# Side-chain changes in a nanobody against a bacterial DUF5615 domain-containing protein

Target sequence: MILMWLLDVNLPKGLAKKLNSLGIEADTTADRGWRDLGNGALAEAAYKAGFRAILTRDRLFGESAARALKSYPELAVVILRLPQARENGYLHEFDNRWRESPIVPVPNQIMEWP

Starting nanobody (VHH): ELQLVESGGGLVQAGGSLTVSCAASGFTMSKFLMGWSRQAPGKERELVAMINAVGQAEYADTVEGRFTISRDNAKNTLYLQMNSLKPEDTAMYYCVARKLSGGGLGENYQYYWGQGTQVTVSG

Predicted complex (target, then binder):
Amino acid sequence: MILMWLLDVNLPKGLAKKLNSLGIEADTTADRGWRDLGNGALAEAAYKAGFRAILTRDRLFGESAARALKSYPELAVVILRLPQARENGYLHEFDNRWRESPIVPVPNQIMEWP
Amino acid sequence: ELQLVESGGGLVQAGGSLTVSCAASGFTMSKFLMGWSRQAPGKERELVAMINAVGQAEYADTVEGRFTISRDNAKNTLYLQMNSLKPEDTAMYYCVARKLSGGGLGENYQYYWGQGTQVTVSG
């Protein structure tokens, strides 16, 4: 039984730790060894492994993943729209926006956050 | 001190329903991955339901569609609604809290367990 969020390679590695401190179990594509998978294969691997959300800052990935979501109804994609920053600043802004309104992934949908 | 106290167990006929509860103290439940585990005599413990901080829930295949996990943040209480109970559901039911501390890549986290509440489904 897995209830996890997957972090795309374009997100800071420290975000997994931040999510954990917020009560969300998260893992990265790098730690899963999925760094070389194309977008459809990544969505399939994540779905089969029991992930419920994929977080990315890459809009092109998010749009490509939309087609894959039709085959994987429990999976959600969240595109993070936070300002470019060094990791500590990025994580600080993430935390501030989360306190205002946390990410609530919607199954079989792509959303932007905040 | 962190404490989890289960209640609401009992004897119920097959096909019946029962809700078990878990009162948490010493921490804010809404920031934890919470769950229910069960252990039948002679068997290993199994996770049957989990709920995260934003309300996403996951169930074991053996209980999906029959069990519903929920929480009441104002009461700091976790629930498991069990419907369509079967004799195979007979077990000690434990509340579980998982603190995800520290280190991202390392699975450096602690589990906190309650004492359990017995659910017995007769035939």

The site on this DUF5615 protein had two neighbouring parts. The nanobody's CDR2 loop covered a largely hydrophobic patch formed by target Met1, Ile2, Leu3, Trp5, Ile24, Trp98 and Pro105, bordered by Gly23 and Arg52. CDR3 met the more polar target residues Asn20 and Glu25. Numbering is sequential along each chain and follows no antibody scheme.

All structures and outcomes were computed, and none was confirmed by experiment. Each step was built on and compared with the working design, the best variant up to that point.

## Step 1: Phe32→Ser

Phe32 in CDR1 only grazed target Gly23. Serine was predicted to be tolerated. It made no steady contact, so the aromatic ring had probably contributed little. The starting sequence remained the working design.

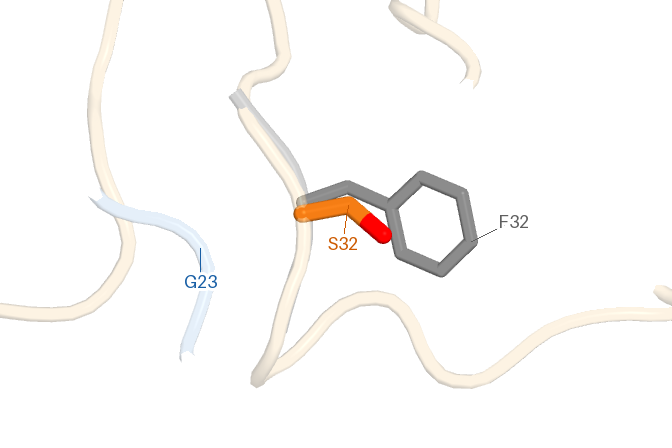
Phe32→Ser near target Gly23, with the old side chain gray, the new one orange and the target blue. These views use one predicted model apiece and draw its polar contacts as dashes; the text counts only contacts that most of the models share.

## Step 2: Ile51→Val

Ile51 in CDR2 lightly touched target Leu3. With valine, predicted affinity was essentially unchanged, and the change was not kept. The smaller side chain made the same faint contact, suggesting that the extra carbon was dispensable.

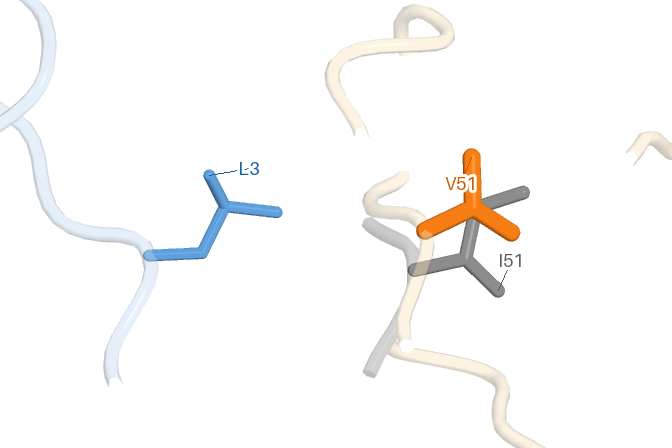
Ile51→Val beside target Leu3.

## Step 3: Leu33→Val, Met50→Asp, Gln56→Leu

Leu33 in CDR1 brushed target Leu3, Gly23 and Glu25. In CDR2, Met50 lay against target Met1, Ile2 and Leu3, while Gln56 hydrogen-bonded to Trp5 and rested on Pro105.

The variant was a far poorer predicted binder and was dropped. It could not be placed reliably on the target. Burying aspartate among hydrophobic residues or losing the glutamine hydrogen bond could each have been responsible.

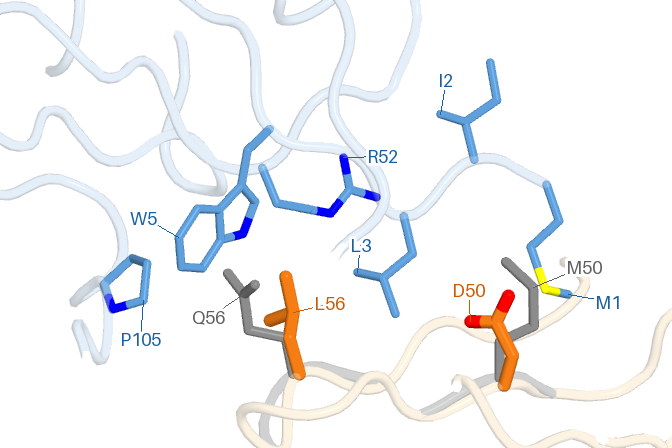
Met50→Asp and Gln56→Leu, overlaid on the earlier pose near target Met1, Leu3 and Trp5.

## Step 4: Gly102→Asn

Gly102 in CDR3 had no stable target contact. Asparagine was predicted to be tolerated. It skimmed target Lys17 and Asn20, and the backbone of binder Ser101 gained a hydrogen bond to Asn20, while binder Met50 lost its packing against target Leu3. These shifts apparently brought no net benefit, and glycine stayed.

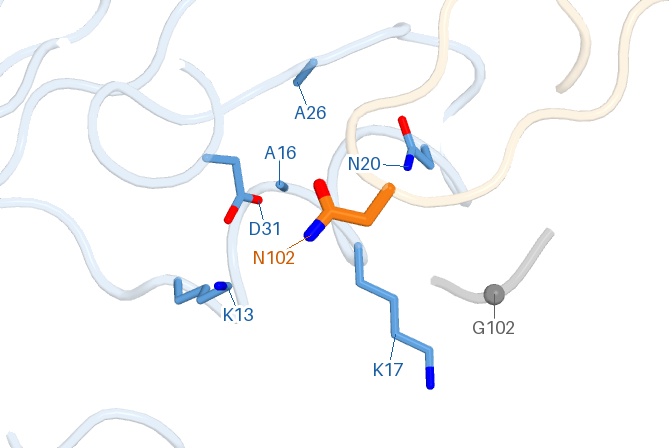
Gly102→Asn near target Lys17 and Asn20, with the old binder overlaid on the new pose.

## Step 5: Leu33→His, Ala57→Met, Gly104→Glu

Binder Leu33 and Ala57 (CDR2) made only glancing contacts, both including target Leu3, and Gly104 in CDR3 made no steady ones. Predicted affinity decreased sharply, and the set was discarded. No dependable binding geometry emerged, and the sparse original contacts did not explain the loss.

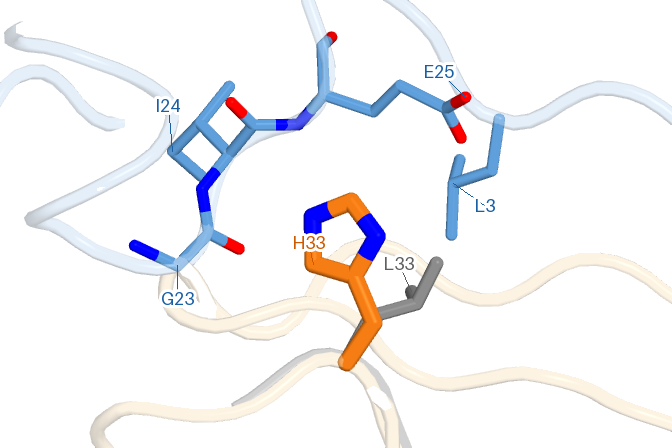
Leu33→His, overlaid on the earlier pose near target Leu3, Gly23 and Glu25.

## Step 6: Ala53→Tyr, Gly104→Asp, Leu105→Asn

Ala53 in CDR2 sat against target Gly23. In CDR3, Gly104 had no regular partner and Leu105 just reached target Asp31. The combination was predicted to be highly damaging and was set aside. Its position on the target was uncertain. A tyrosine ring may not have fitted where a methyl group had, although this step alone could not assign the cause.

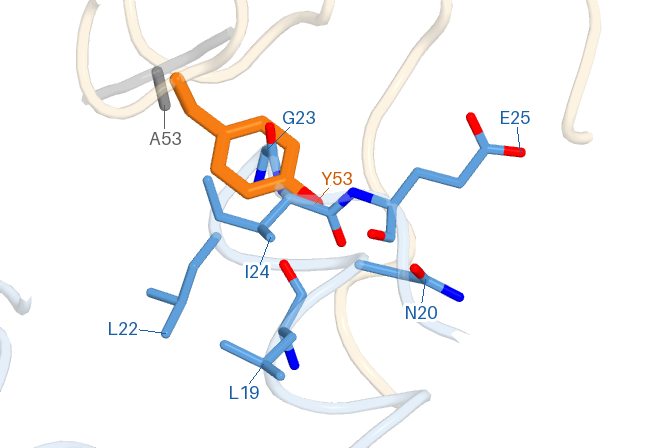
Ala53→Tyr, overlaid on the earlier pose near target Leu22, Gly23 and Ile24.

## Step 7: Gly104→Asp

Binder Gly104, which lacked a steady contact, was now changed alone. The variant was predicted to bind about equally well and was not adopted. Aspartate also found no partner, though the backbone of binder Gly102 gained a hydrogen bond to target Asn20. The loss in step 6 therefore probably involved the other two changes.

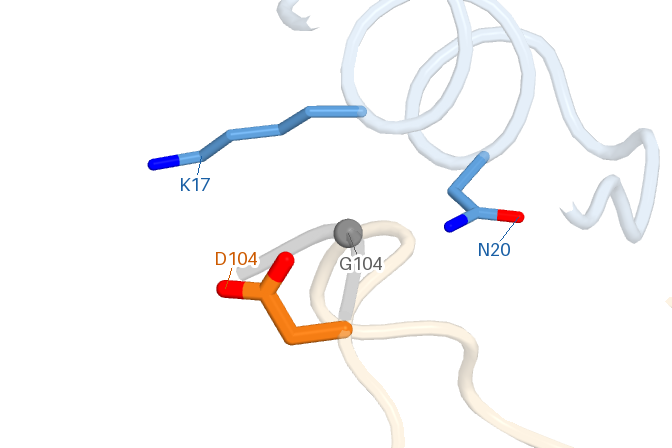
Gly104→Asp with target Lys17 and Asn20.

## Step 8: Met50→Ile, Asn52→Lys, Glu58→Met

In CDR2, Met50 covered the target's first three residues and Asn52 lay against target Leu3 and Ile24. Glu58 touched target Met1 and Leu3 and formed a salt bridge with target Arg52.

This variant was predicted to bind far worse and was dropped. With no credible complex to inspect, possible causes included a long, charged lysine in the hydrophobic patch and a branched isoleucine fitting less easily than flexible methionine.

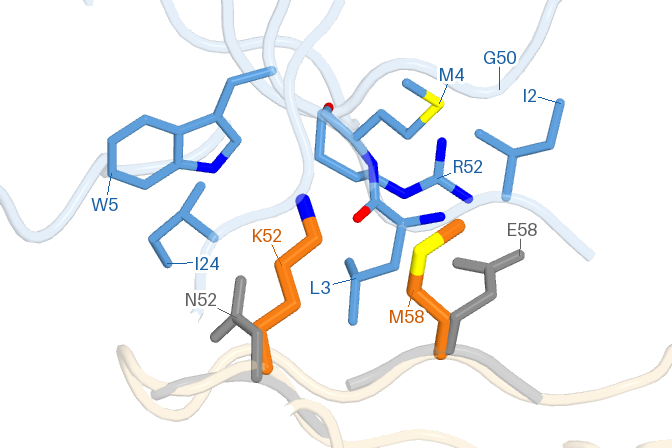
Glu58→Met and Asn52→Lys, overlaid on the earlier pose near target Leu3, Ile24 and Arg52.

## Step 9: Met50→Val, Asn52→Leu, Ala53→Asn

Together, these CDR2 residues spanned target Met1 to Leu3, Gly23 and Ile24. Changing them greatly decreased predicted affinity, and the working design stood. The variant had no convincing placement. Valine and leucine suit a hydrophobic surface chemically, so shape, or the extra bulk at position 53, may have been the problem.

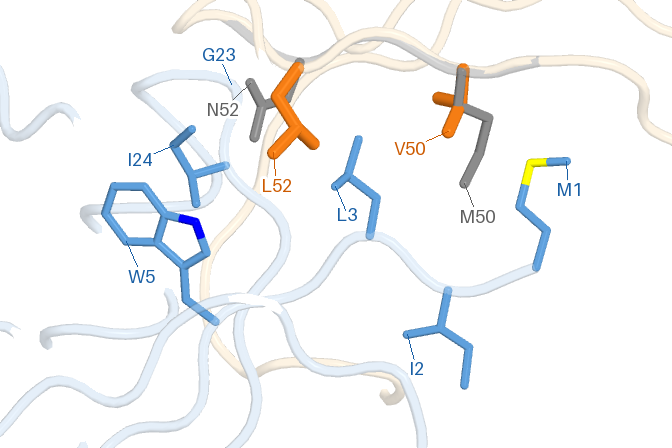
Asn52→Leu and Met50→Val, overlaid on the earlier pose near target Met1, Leu3 and Ile24.

## Step 10: Ala53→His

Binder Ala53, nestled against target Gly23, was replaced on its own. Histidine gave a much poorer predicted binder and was rejected. No reliable complex was obtained. Glycine has no side chain and lets a partner approach closely, so a ring probably caused crowding. The same reasoning would fit tyrosine and asparagine in steps 6 and 9.

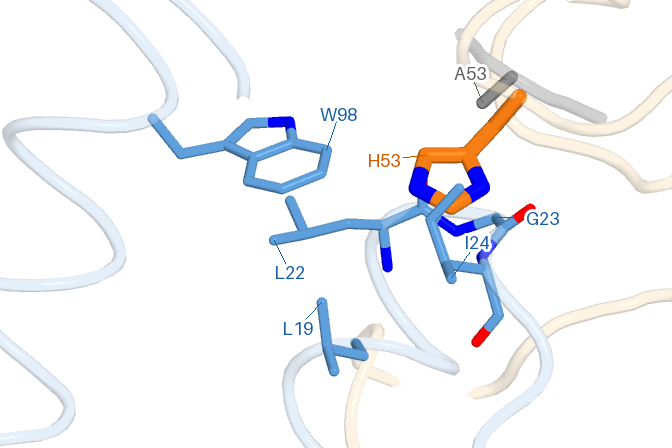
Ala53→His, overlaid on the earlier pose near target Leu22, Gly23 and Trp98.

## Step 11: Arg98→Asn

Arg98 in CDR3 formed a salt bridge with target Glu25. Asparagine was predicted to be severely damaging, so arginine stayed. The new contacts could not be established, but a short, neutral amide has neither the reach nor the charge of arginine, which pointed to the salt bridge as an anchor.

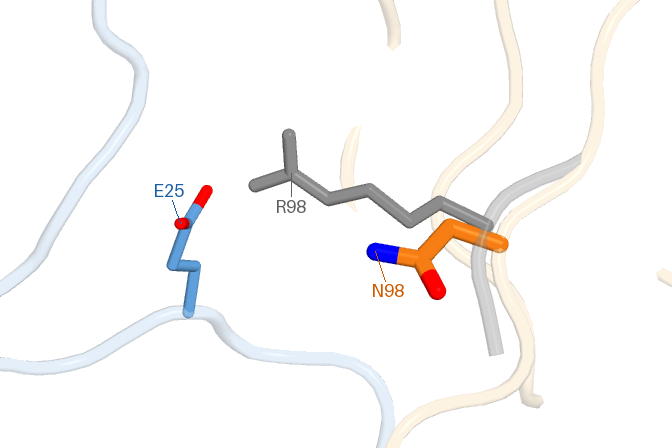
Arg98→Asn, overlaid on the earlier pose opposite target Glu25.

## Step 12: Val54→Phe

Val54 in CDR2 was tucked among target Trp5, Ile24 and Trp98. With phenylalanine, predicted affinity decreased steeply, and valine was retained. The variant's orientation was unresolved. Although aromatic rings often pack well with tryptophan, this hollow was probably too small for one.

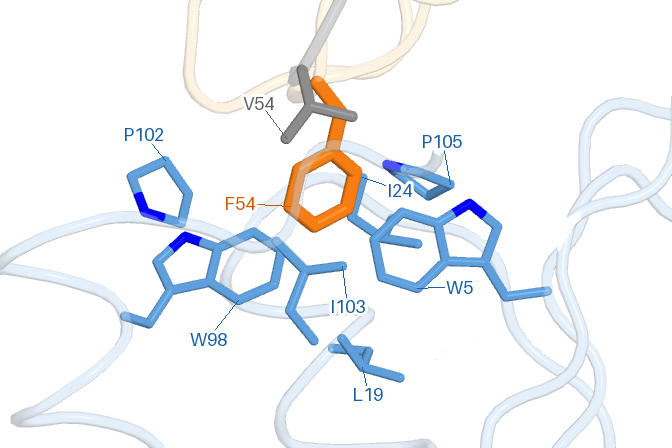
Val54→Phe, overlaid on the earlier pose among target Trp5, Ile24 and Trp98.

## Step 13: Leu33→Ile, Asn52→Asp, Leu100→Ile

Binder Leu33 skirted the site, Asn52 contacted target Leu3 and Ile24, and Leu100 in CDR3 leaned on target Asn20 and Glu25. The trio was predicted to bind much worse and was discarded. No trustworthy geometry resulted. A new charge beside hydrophobic residues, or branching closer to the backbone, might have been the cause.

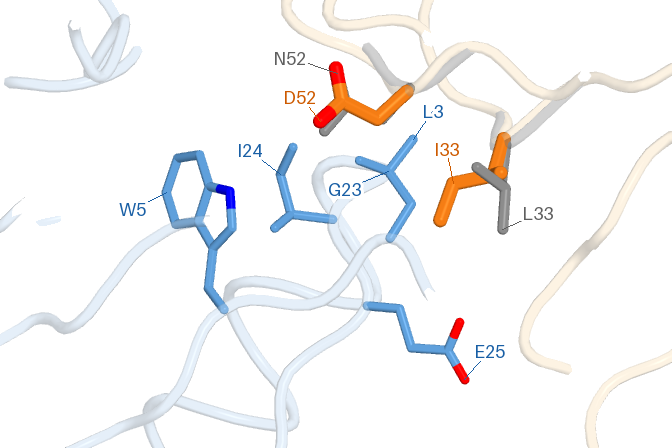
Asn52→Asp and Leu33→Ile, overlaid on the earlier pose near target Leu3, Ile24 and Glu25.

## Step 14: Gln56→Glu

Binder Gln56 hydrogen-bonded to target Trp5 and lay against Pro105. Glutamate was predicted to be strongly damaging and was not kept. The complex could not be modelled with confidence. Because the two side chains are nearly identical in shape, the likely cost was partly burying a charge or losing the amide's hydrogen-bond donor.

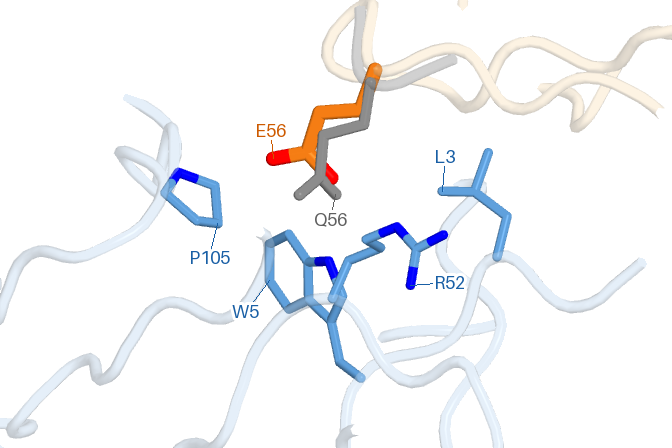
Gln56→Glu, overlaid on the earlier pose near target Trp5 and Pro105.

## Step 15: Lys31→Asn

Lys31 in CDR1 made only faint contact with target Leu22 and Gly23. Asparagine gave a far better predicted binder, which became the working design. The backbone of Asn31 now hydrogen-bonded to that of target Gly23. The side chain presumably helped indirectly, perhaps by letting CDR1 settle against the target loop.

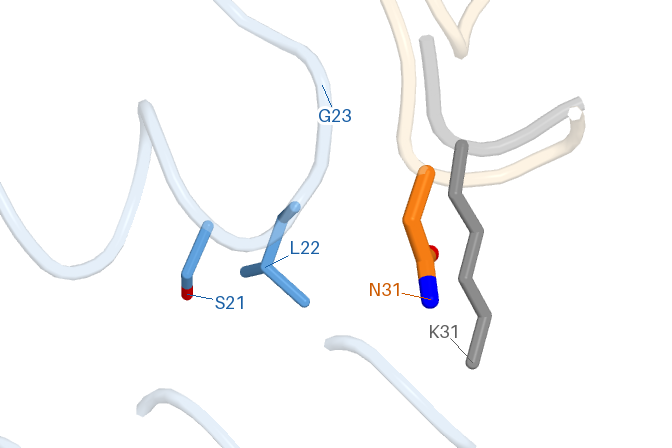
Lys31→Asn beside target Ser21, Leu22 and Gly23.

## Step 16: Asn31→Ser, Glu107→Asp, Asn108→Asp

Binder Asn31 held the backbone bond to target Gly23, while Glu107 and Asn108 in CDR3 had no lasting contacts. Predicted affinity decreased greatly, and the changes were dropped.

Ser31 merely brushed target Ser21, Leu22 and Gly23, and neither aspartate engaged the target. Binder Leu33 and Tyr109 also lost the packing against target Glu25 that they had in the working design. Position 31 was the likeliest cause, though it was not isolated.

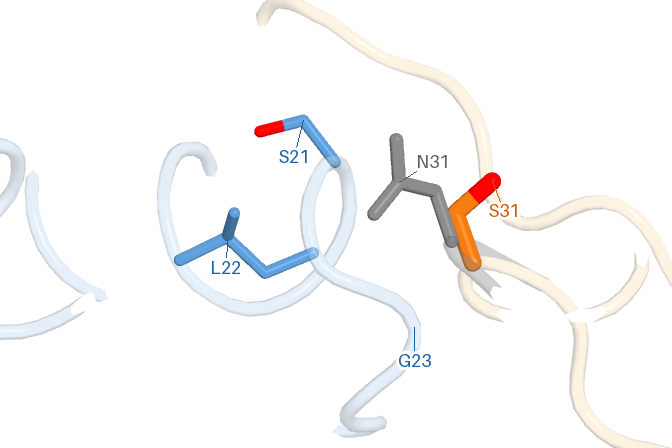
Asn31→Ser beside target Ser21, Leu22 and Gly23.

## Step 17: Asn31→Thr

Here only binder Asn31, the backbone partner of target Gly23, was changed. The threonine variant was predicted to bind far worse, so asparagine remained.

Thr31 preserved the backbone bond and packed against target Leu22, so that bond alone could not explain asparagine's advantage. As in step 16, binder Leu33 and Tyr109 lost their packing on target Glu25, and Leu100 gained contact with target Ile24. Residue 31 may therefore have influenced how the neighbouring loops sat.

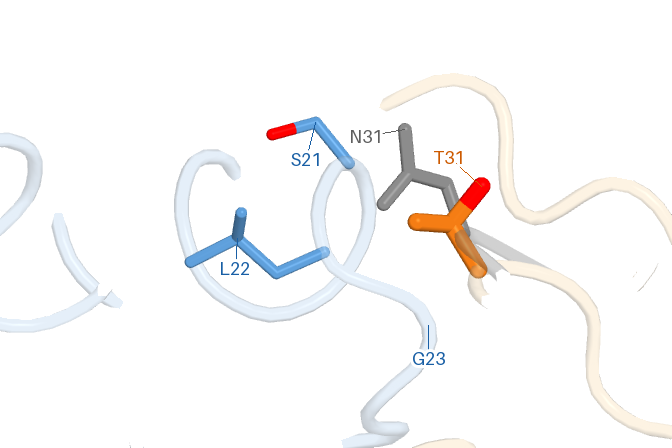
Asn31→Thr beside target Ser21, Leu22 and Gly23.

## Step 18: Glu58→Lys, Leu105→Ser, Glu107→Val

Binder Glu58 touched target Met1 and formed a salt bridge with target Arg52. Leu105 grazed target Asp27 and Asp31, and Glu107 had no steady partner. The combination was predicted to be advantageous and became the working design.

Lys58 lay along target Met1, Ile2 and Arg52 and hydrogen-bonded to the backbones of target Ile2 and Gly50. Ser105 and Val107 only skimmed target Asp31 and Asn20, respectively. Lysine's new contacts may have outweighed the lost salt bridge and the like charge of Arg52, but no single change could be credited.

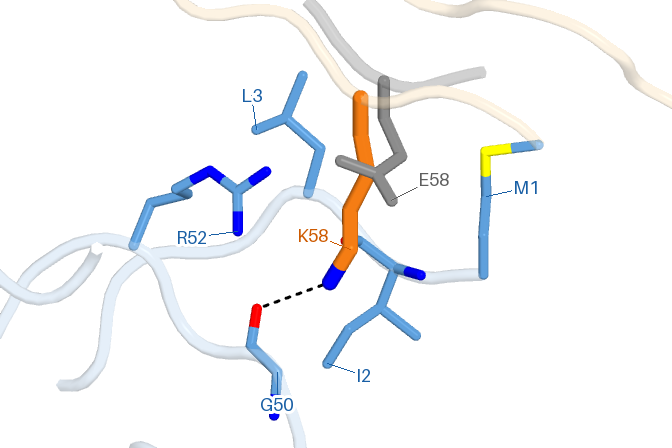
Glu58→Lys among target Met1, Ile2, Gly50 and Arg52.

## The resulting design and what this target wants

The best design carried Lys31→Asn, Glu58→Lys, Leu105→Ser and Glu107→Val. It was predicted to bind far better than the start, with a confidently modelled interface.

Final sequence: ELQLVESGGGLVQAGGSLTVSCAASGFTMSNFLMGWSRQAPGKERELVAMINAVGQAKYADTVEGRFTISRDNAKNTLYLQMNSLKPEDTAMYYCVARKLSGGGSGVNYQYYWGQGTQVTVSG

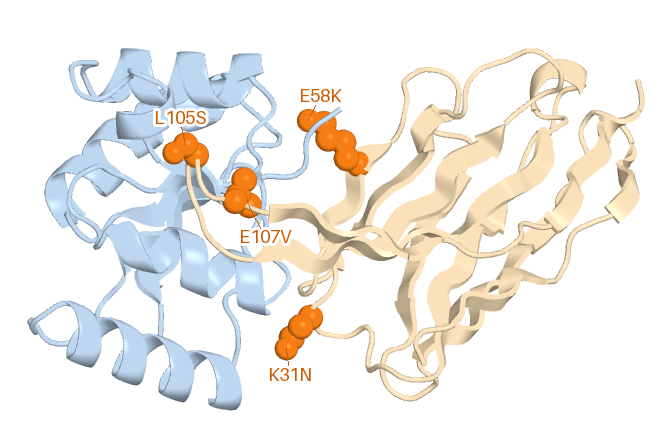
The final complex, with the target pale blue, the binder pale orange and side chains that differ from the start as orange spheres.

The predictions favored a closely fitting CDR2 on the hydrophobic patch: small Ala53 against target Gly23, compact Val54 between the tryptophans, and neutral Gln56 at target Trp5. They also favored positively charged Arg98 opposite target Glu25, and asparagine over lysine or threonine at binder position 31. Support for flexible Met50, uncharged Asn52 and a backbone-reaching Lys58 in the binder was less direct, coming only from combined changes.

Binder positions 32, 51, 102 and 104 accepted the single changes tried. The predictions argued against rings at 53 or 54, a negative charge at 56, and removing the salt bridge at 98.